The target is metazoan riboflavin kinase: MISVLPLLVSGKVVKGFGRGGKDLGCPTANLDDEVLENLPKSLICGVYYGLARVGNGEVYKTALSIGLNPHYGNERKTLEVHLIDFHVADFYGSEIRVLIVGFIREMTAFISLDHLKAAIANDIAVSKEELPAELVDKFKIEYFSE

The starting antibody Fv, numbered sequentially along each chain: VH: QVQLQESGPGLVKPSETLSLTCTVSGGSFSISSYFLGWIRQPPGKGLEWIGSIFYSGLTLYNPSLKSRVTISVDTSKNQFSLKMNSMTAADTAVYYCARARLGGVISPYFILDLTFAYWGQGTLVTVSS VL: QSALTQPPSVSGAPGQRVAISCTGSSANIGAGYDVHWYQQLPRTAPKLLIYGNDKRPSGVPDRFSGSQSGTSASLVITGLQPEDEADYFCQSNDDITAAYVFGTGTKVTVL

Backbone model:
């Protein structure tokens, strides 16, 4: 049970780490350190579903990951947002508003890109299933009206 | 000056379980920020990755061995262990523990690329007959 | 059989150049995974020699170099020295086995 959800966060899109969106075939956004430092500790590492808006654009469904950066002895969470059906090219530096709605699965790691792509496809399917149009409209009014 | 040392029996009977422990010492780093791994080498042959573990308990296994392997970690003792069930003569090998050089984020959306920078001296495990 | 194939042996005289190939496929090196190299001196544990295709850890001499192209990688030793006599293994990720895989190994002999 993750009692802080749904959770609204806002920040700037920054360039992420590693083999992100290019290799996965879908756009990804990483949020800046200020957002990450303020995440509730109860928000465990793993994959979540939710909604996001870049700038003043449209609201998109997401599958998003909370990961871990253990380098240099200090652990920090990462937040990577995969925007479903999003086709905008360069959005680094844009403001992003993210509503984290529910939990999909705990953190895993992948050695195989084929396995990673399959897992992401499943996460996308779960996000679409858990976010029917009626619920999305409710959340747009409550969290994305301004 | 990170040092790794394998410990456990050198002889295991067929069908029984191998149990090995690796103790990590020295250097400016603990095991708490790194993947740790088990790799084996049959005499005169190449290397086979068995599995790796992060201090949080996040574990990856070679799928060819996964059904009979368990890796665990005890951060309070700077130790991690390997259990391998149903041993056969084909499992006779030198078993190495290692600490990986992790250069980035651990994420459900990133490929994990491990290089094993520090190795124990290895321990020969012979499965009789 | 390993997904990464290396010649069983190569040899050279002191001072010469030797090259060790690591031949993979579209399921590993060709999928964009980095290649790492290990040196194993007789009766010792492997030692990381090259990581990320072409990077040397501290303490590895610059006469060792790595490269990657297409589905293959290469380790080159220039100025071959007697202490370079060892087994050499490449490593990469493999999509088919979903594992880290090591090459078949190459024994370097110094004549």

All structures and binding effects described here are computed, and none has been measured.

## Light Y100K

Problem: Going by the predictions, would I regret ordering light Y100K, a swap in CDR-L3?

Solution: Probably, since predicted binding gets far worse. The tyrosine rests against target I111, whereas the lysine mutant cannot be placed reliably on the target. A charged side chain is likely a poor substitute for a ring beside this hydrophobic residue. The starting design remains the template, the best design so far and the basis for the next swap.

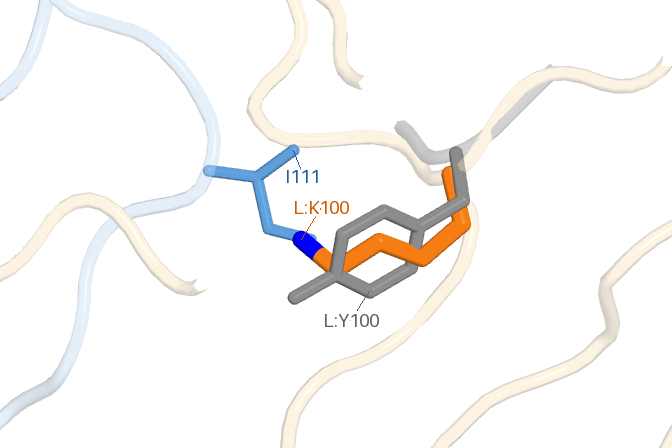
Light Y100K overlaid on the template's pose near target I111, with the old side chain gray, the new one orange and the target's residues blue. Each close-up shows one of several predicted models, with close polar atoms joined by dashes; only those that persist from model to model count as bonds in the text.

## Heavy I106M

Problem: How should heavy I106M, in CDR-H3, rank against the template in binding?

Solution: Below it, by prediction. Both residues form a backbone hydrogen bond with target L68 and touch target M107, but methionine gives up target P70. Isoleucine's compact, branched shape may fit better here. New contacts from heavy Y55 to target N74 and heavy F110 to target G18 do not compensate.

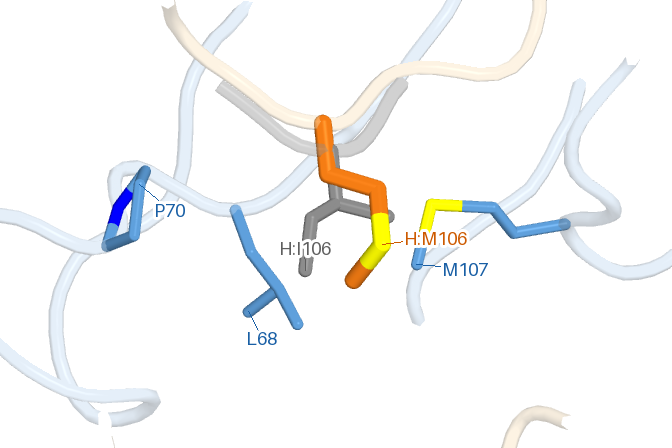
Heavy I106M with target L68, P70 and M107.

## Heavy Y109R

Problem: Which bin does heavy Y109R, in CDR-H3, belong in: stronger binder, weaker binder or no change?

Solution: Weaker binder, by a wide predicted margin. The tyrosine nestles among target V47, L64, S65 and I120 and hydrogen-bonds to target D123. Arginine could in principle pair with that aspartate, yet no dependable binding pose emerges. This largely nonpolar pocket seems to need an aromatic ring.

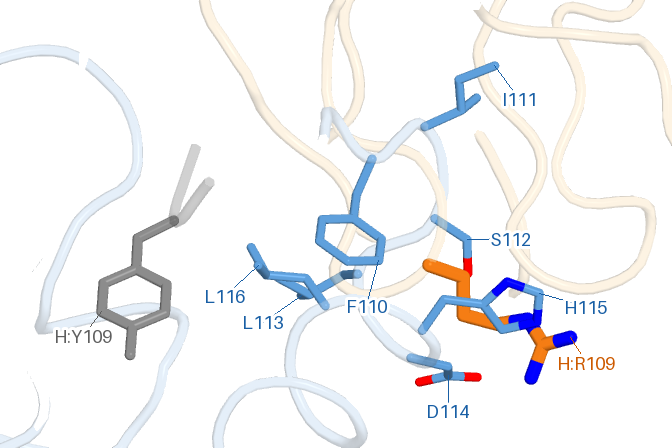
Heavy Y109R overlaid on the template's pose, with target residues F110 through L116.

## Heavy L112P

Problem: Does heavy L112P, in CDR-H3, impair binding?

Solution: Yes, predicted binding is severely impaired. The leucine lies against target A109, and its backbone hydrogen-bonds to that of target F110. With proline, the arrangement of the complex becomes uncertain. Proline lacks an amide hydrogen and restricts the backbone, and either property could disrupt this pairing.

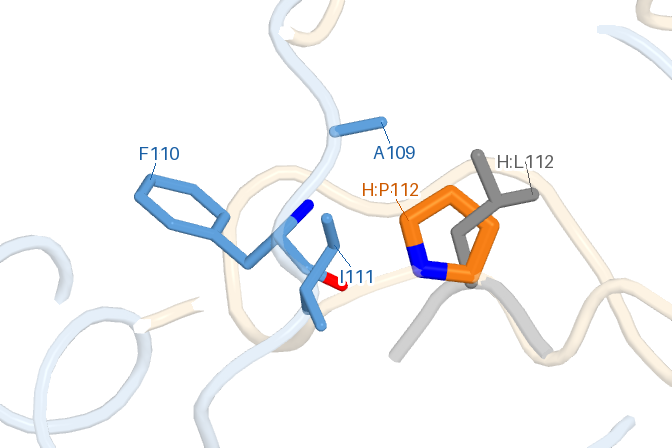
Heavy L112P overlaid on the template's pose, with target A109, F110 and I111.

## Light D95T

Problem: Would light D95T, a CDR-L3 mutant, bind less well than the template?

Solution: Yes, it is expected to bind less well. The aspartate sits near the like charge of target D114, but it also hydrogen-bonds to target S112 and the backbone of target L113. Threonine merely leans on target S112, while heavy Y55 picks up target N74. The lost hydrogen bonds apparently outweigh any relief from repulsion.

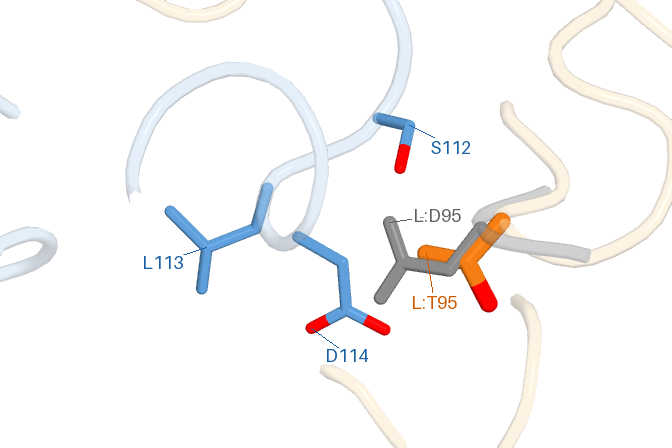
Light D95T with target S112, L113 and D114.

## Heavy L102P

Problem: Would heavy L102P, in CDR-H3, tighten or loosen the grip on the target?

Solution: It is predicted to tighten it. Leucine only grazes target P70, while proline settles against it. Hydrogen bonds appear from heavy R101 to target H71, heavy S107 to target E80, and the light D95 backbone to target S112, although heavy I106 loses target M107. Proline may steady the loop in a favorable shape, at a position with no backbone bond to the target to disturb. The swap joins the template.

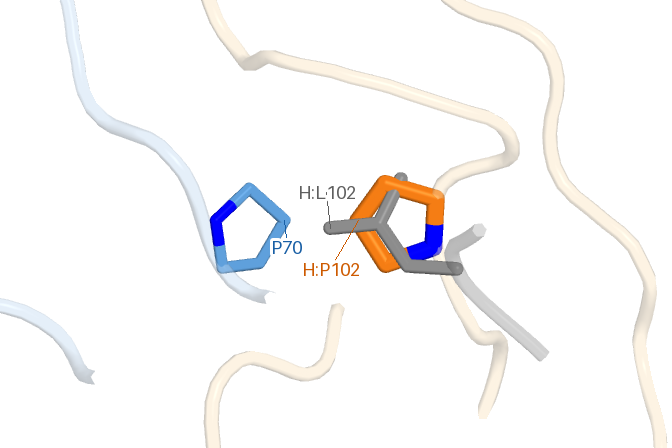
Heavy L102P with target P70.

## Heavy S32N

Problem: Is heavy S32N, in CDR-H1, an order I would regret as far as binding goes?

Solution: Not really, as predicted binding is about the same. Serine brushes target N74, and asparagine brushes target P70 instead. Heavy I106 regains target M107, but neither small polar residue appears to contribute much itself. The template keeps its serine.

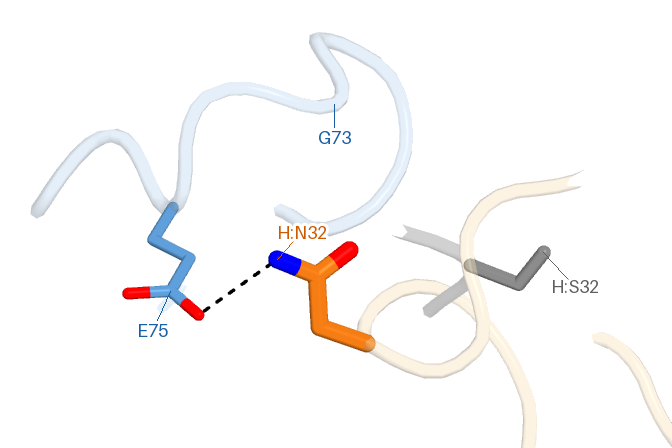
Heavy S32N with target G73 and E75.

## Heavy Y109T

Problem: Where should heavy Y109T, in CDR-H3, rank relative to the template?

Solution: Far below it in predicted binding. In the current template, the tyrosine contacts target V47, A63, L64, S65 and I120 and hydrogen-bonds to target D123. The mutant yields no trustworthy pose. Threonine retains a hydroxyl, but it is probably too short to fill the pocket or reach the aspartate.

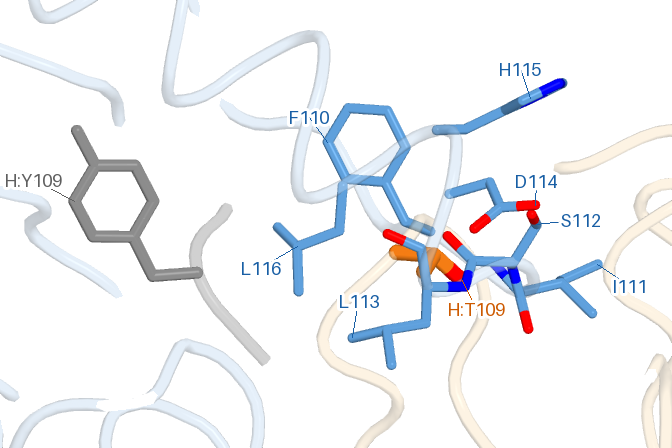
Heavy Y109T overlaid on the template's pose, with target residues F110 through L116.

## Heavy F110H

Problem: Would you sort heavy F110H, in CDR-H3, as stronger binder, weaker binder or no change?

Solution: Stronger binder, as modelled. Phenylalanine touches target F17, G18 and E80. Histidine instead sits against target G20 and E80, hydrogen-bonding to the glycine's backbone and to the glutamate. A polar ring plausibly suits this acidic neighbor better.

Elsewhere, heavy Y109 reaches target L24, and heavy I111 gains packing and a backbone hydrogen bond with target D23. Heavy L58 loses touch with target M107, and the hydrogen bonds from heavy S107 to target E80 and heavy Y109 to target D123 disappear. The swap is carried forward alongside heavy L102P.

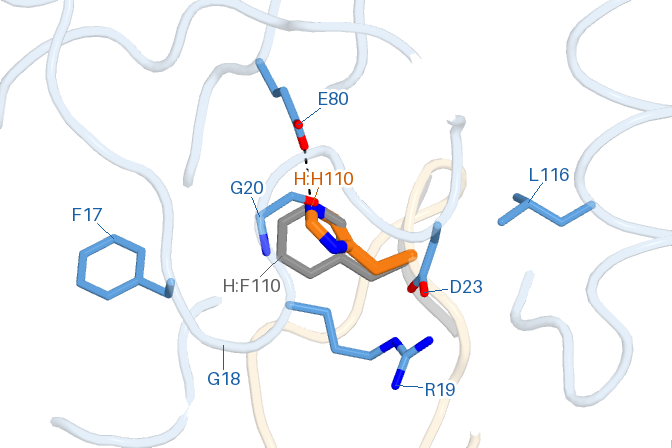
Heavy F110H with target F17, G18, R19, G20, D23, E80 and L116.

## Heavy I106L

Problem: Is binding impaired by heavy I106L, in CDR-H3?

Solution: Yes, according to the prediction. Leucine keeps the backbone hydrogen bond with target L68, but its packing shifts from target P70 to target L68 and M107. Heavy P102 also loses target P70, heavy V105 loses target N69, and heavy I111 no longer packs against target D23. As with methionine, the result suggests that isoleucine's branch close to the backbone helps seat the loop.

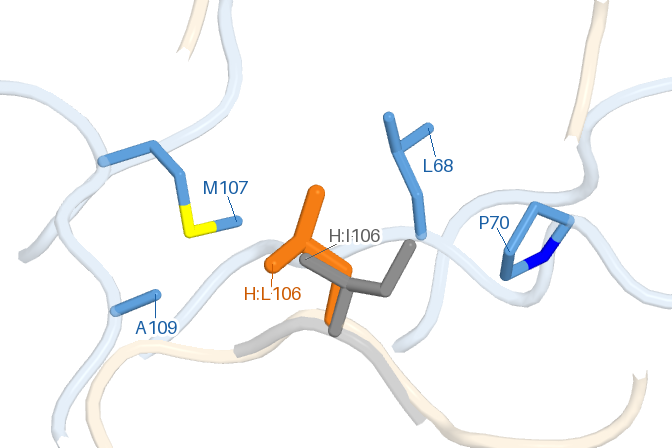
Heavy I106L with target L68, P70, M107 and A109.

## Heavy S107H

Problem: Would the CDR-H3 mutant heavy S107H hold the target less well than the template does?

Solution: Yes, less well in the computed complex. Histidine preserves serine's hydrogen bond to target S65 and adds packing against target S65, G67 and E80. Heavy Y109 regains its bond to target D123 but leaves target L24, while heavy P102 and V105 lose target P70 and T78, respectively. The larger ring may gain its contacts by displacing the rest of the loop.

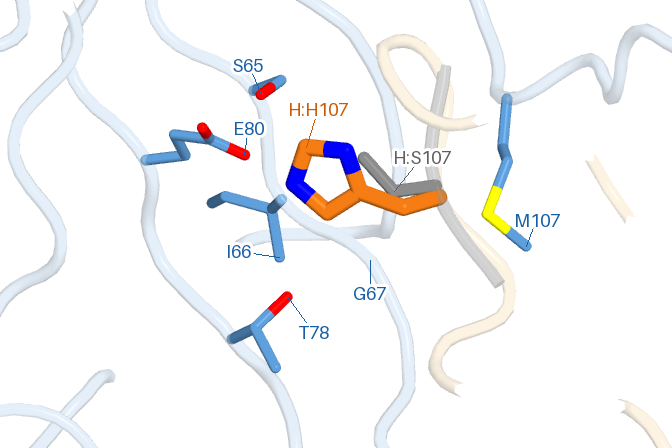
Heavy S107H with target S65, I66, G67, T78, E80 and M107.

## Heavy Y55H

Problem: Does the grip tighten or loosen with heavy Y55H, in CDR-H2?

Solution: Likely neither, with predicted binding about level. In this template, the tyrosine only skims target E75, and histidine finds no consistent partner. Heavy I111 stops packing against target D23 at no evident cost. Heavy position 55 seems peripheral, and the swap is not kept.

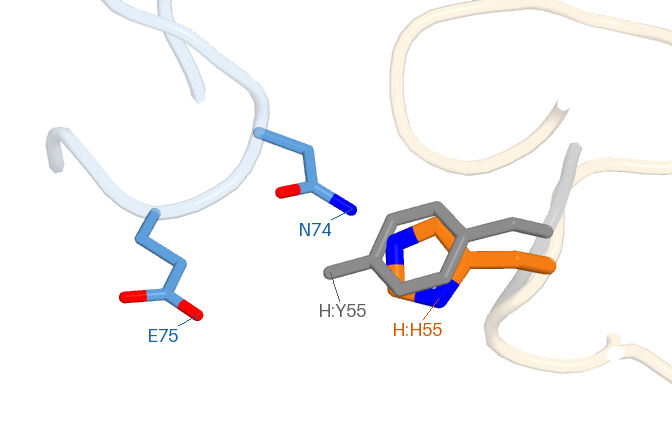
Heavy Y55H with target N74 and E75.

## Heavy P108Y

Problem: If binding is my concern, would I regret ordering heavy P108Y, in CDR-H3?

Solution: Probably, because predicted binding falls sharply. Proline fits against target G46, V47, S65 and M107. Tyrosine loses target G46 but extends to target I120 and D123, hydrogen-bonding to the former's backbone and to the latter. Heavy S107 gains a bond to target E80, and heavy Y109 meets target T28 and E80.

However, heavy P102 parts from target P70, and heavy V105 from target N69 and T78. Extra bulk and the loss of proline's rigidity may distort the loop more than the new bonds can repay.

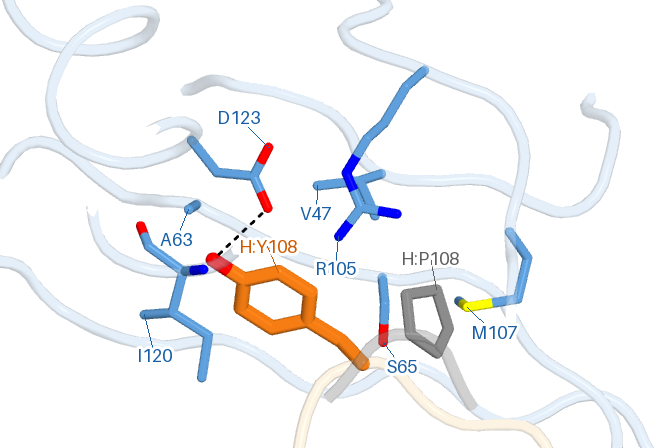
Heavy P108Y with target V47, A63, S65, R105, M107, I120 and D123.

## Heavy Y109W

Problem: How does heavy Y109W, in CDR-H3, rank against the template?

Solution: Above it in predicted binding. Tryptophan retains target V47, A63, L64, S65 and I120, trades target L24 for target T28, E80 and H82, and restores the hydrogen bond to target D123. Its larger ring system probably fills the pocket more fully while still offering a hydrogen-bond donor, a combination that arginine and threonine lack.

The heavy P108 backbone also gains a bond to target R105, though heavy S107 loses its bond to target S65 and heavy I111 lets go of target D23. The swap enters the template.

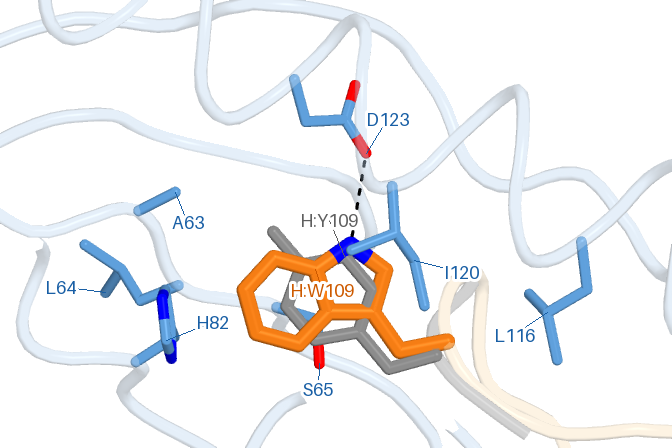
Heavy Y109W with target A63, L64, S65, H82, L116, I120 and D123.

## Light Y100Q

Problem: Stronger binder, weaker binder or no change: where does light Y100Q, in CDR-L3, go?

Solution: It is predicted to be a weaker binder. Glutamine scarcely reaches target I111, against which the tyrosine packs. Light Y33 gains a hydrogen bond to that residue's backbone, but heavy P102, I106 and H110 lose packing against target P70, M107 and E80, respectively. Together with the lysine mutant, this suggests that a flexible polar side chain cannot replace the ring.

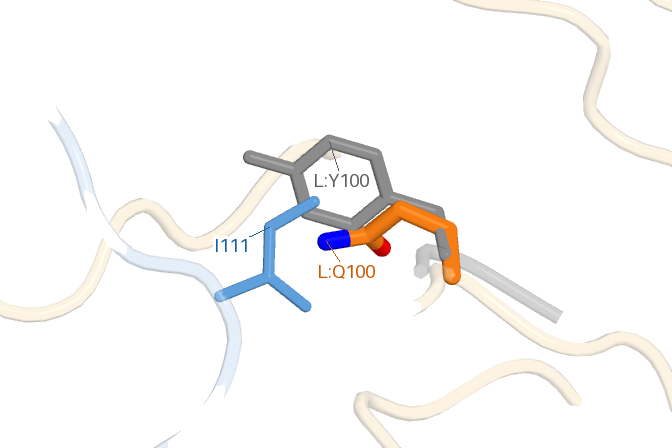
Light Y100Q with target I111.

## Heavy I111M

Problem: Does heavy I111M, in CDR-H3, harm binding to the target?

Solution: No, predicted binding is left essentially intact. Isoleucine and methionine both lie against target F110, I111, S112, L113 and L116, so this patch seems to tolerate different hydrophobic shapes of similar size. The template keeps isoleucine.

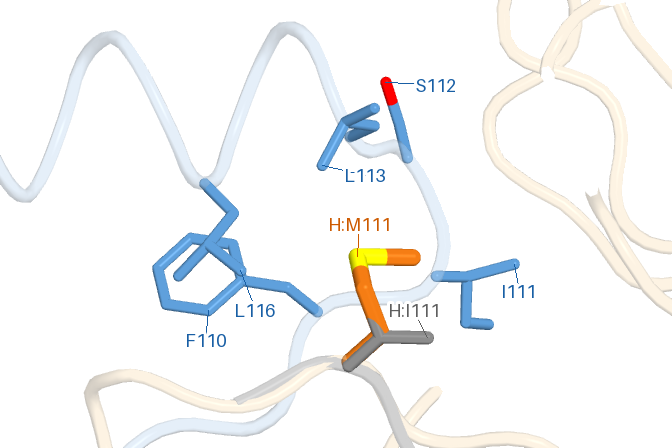
Heavy I111M with target F110, I111, S112, L113 and L116.

## What the target wants

The best design carries heavy L102P, F110H and Y109W. It is predicted to bind far better than the starting design, and its interface is modelled with confidence.

Its sequence is: VH: QVQLQESGPGLVKPSETLSLTCTVSGGSFSISSYFLGWIRQPPGKGLEWIGSIFYSGLTLYNPSLKSRVTISVDTSKNQFSLKMNSMTAADTAVYYCARARPGGVISPWHILDLTFAYWGQGTLVTVSS VL: QSALTQPPSVSGAPGQRVAISCTGSSANIGAGYDVHWYQQLPRTAPKLLIYGNDKRPSGVPDRFSGSQSGTSASLVITGLQPEDEADYFCQSNDDITAAYVFGTGTKVTVL

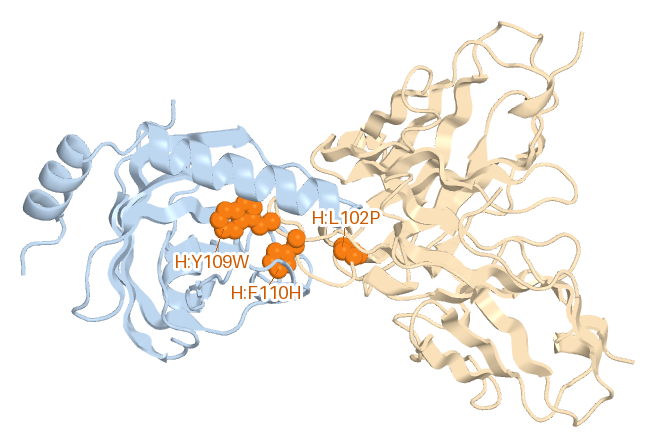
The whole final complex, with the target pale blue, the binder pale orange and the side chains that differ from the start as orange spheres.

The predictions favor an interface carried by CDR-H3. Heavy position 109 wants a large aromatic residue with a donor for target D123, and tryptophan is the best of those tried. Heavy position 110 prefers histidine to phenylalanine beside target E80. Around them, the favored residues are prolines at heavy 102 and 108, isoleucine at heavy 106 against target P70, and a small serine at heavy 107. Heavy 111 accepts either isoleucine or methionine, while the backbones of heavy I106 and L112 pair with target L68 and F110.

On the light chain, the predictions favor the aromatic Y100 against target I111, and D95 for its hydrogen bonds to target S112 and L113 despite the nearby negative charge. The peripheral swaps at heavy 32 and 55 make little difference.

The predictions argue against replacing the rings at heavy 109 or light 100 with nonaromatic polar or charged side chains, adding bulk at heavy 107 or 108, reshaping heavy I106, or placing proline at heavy 112. Extra contacts at one position are a poor bargain when the rest of the loop loses its fit.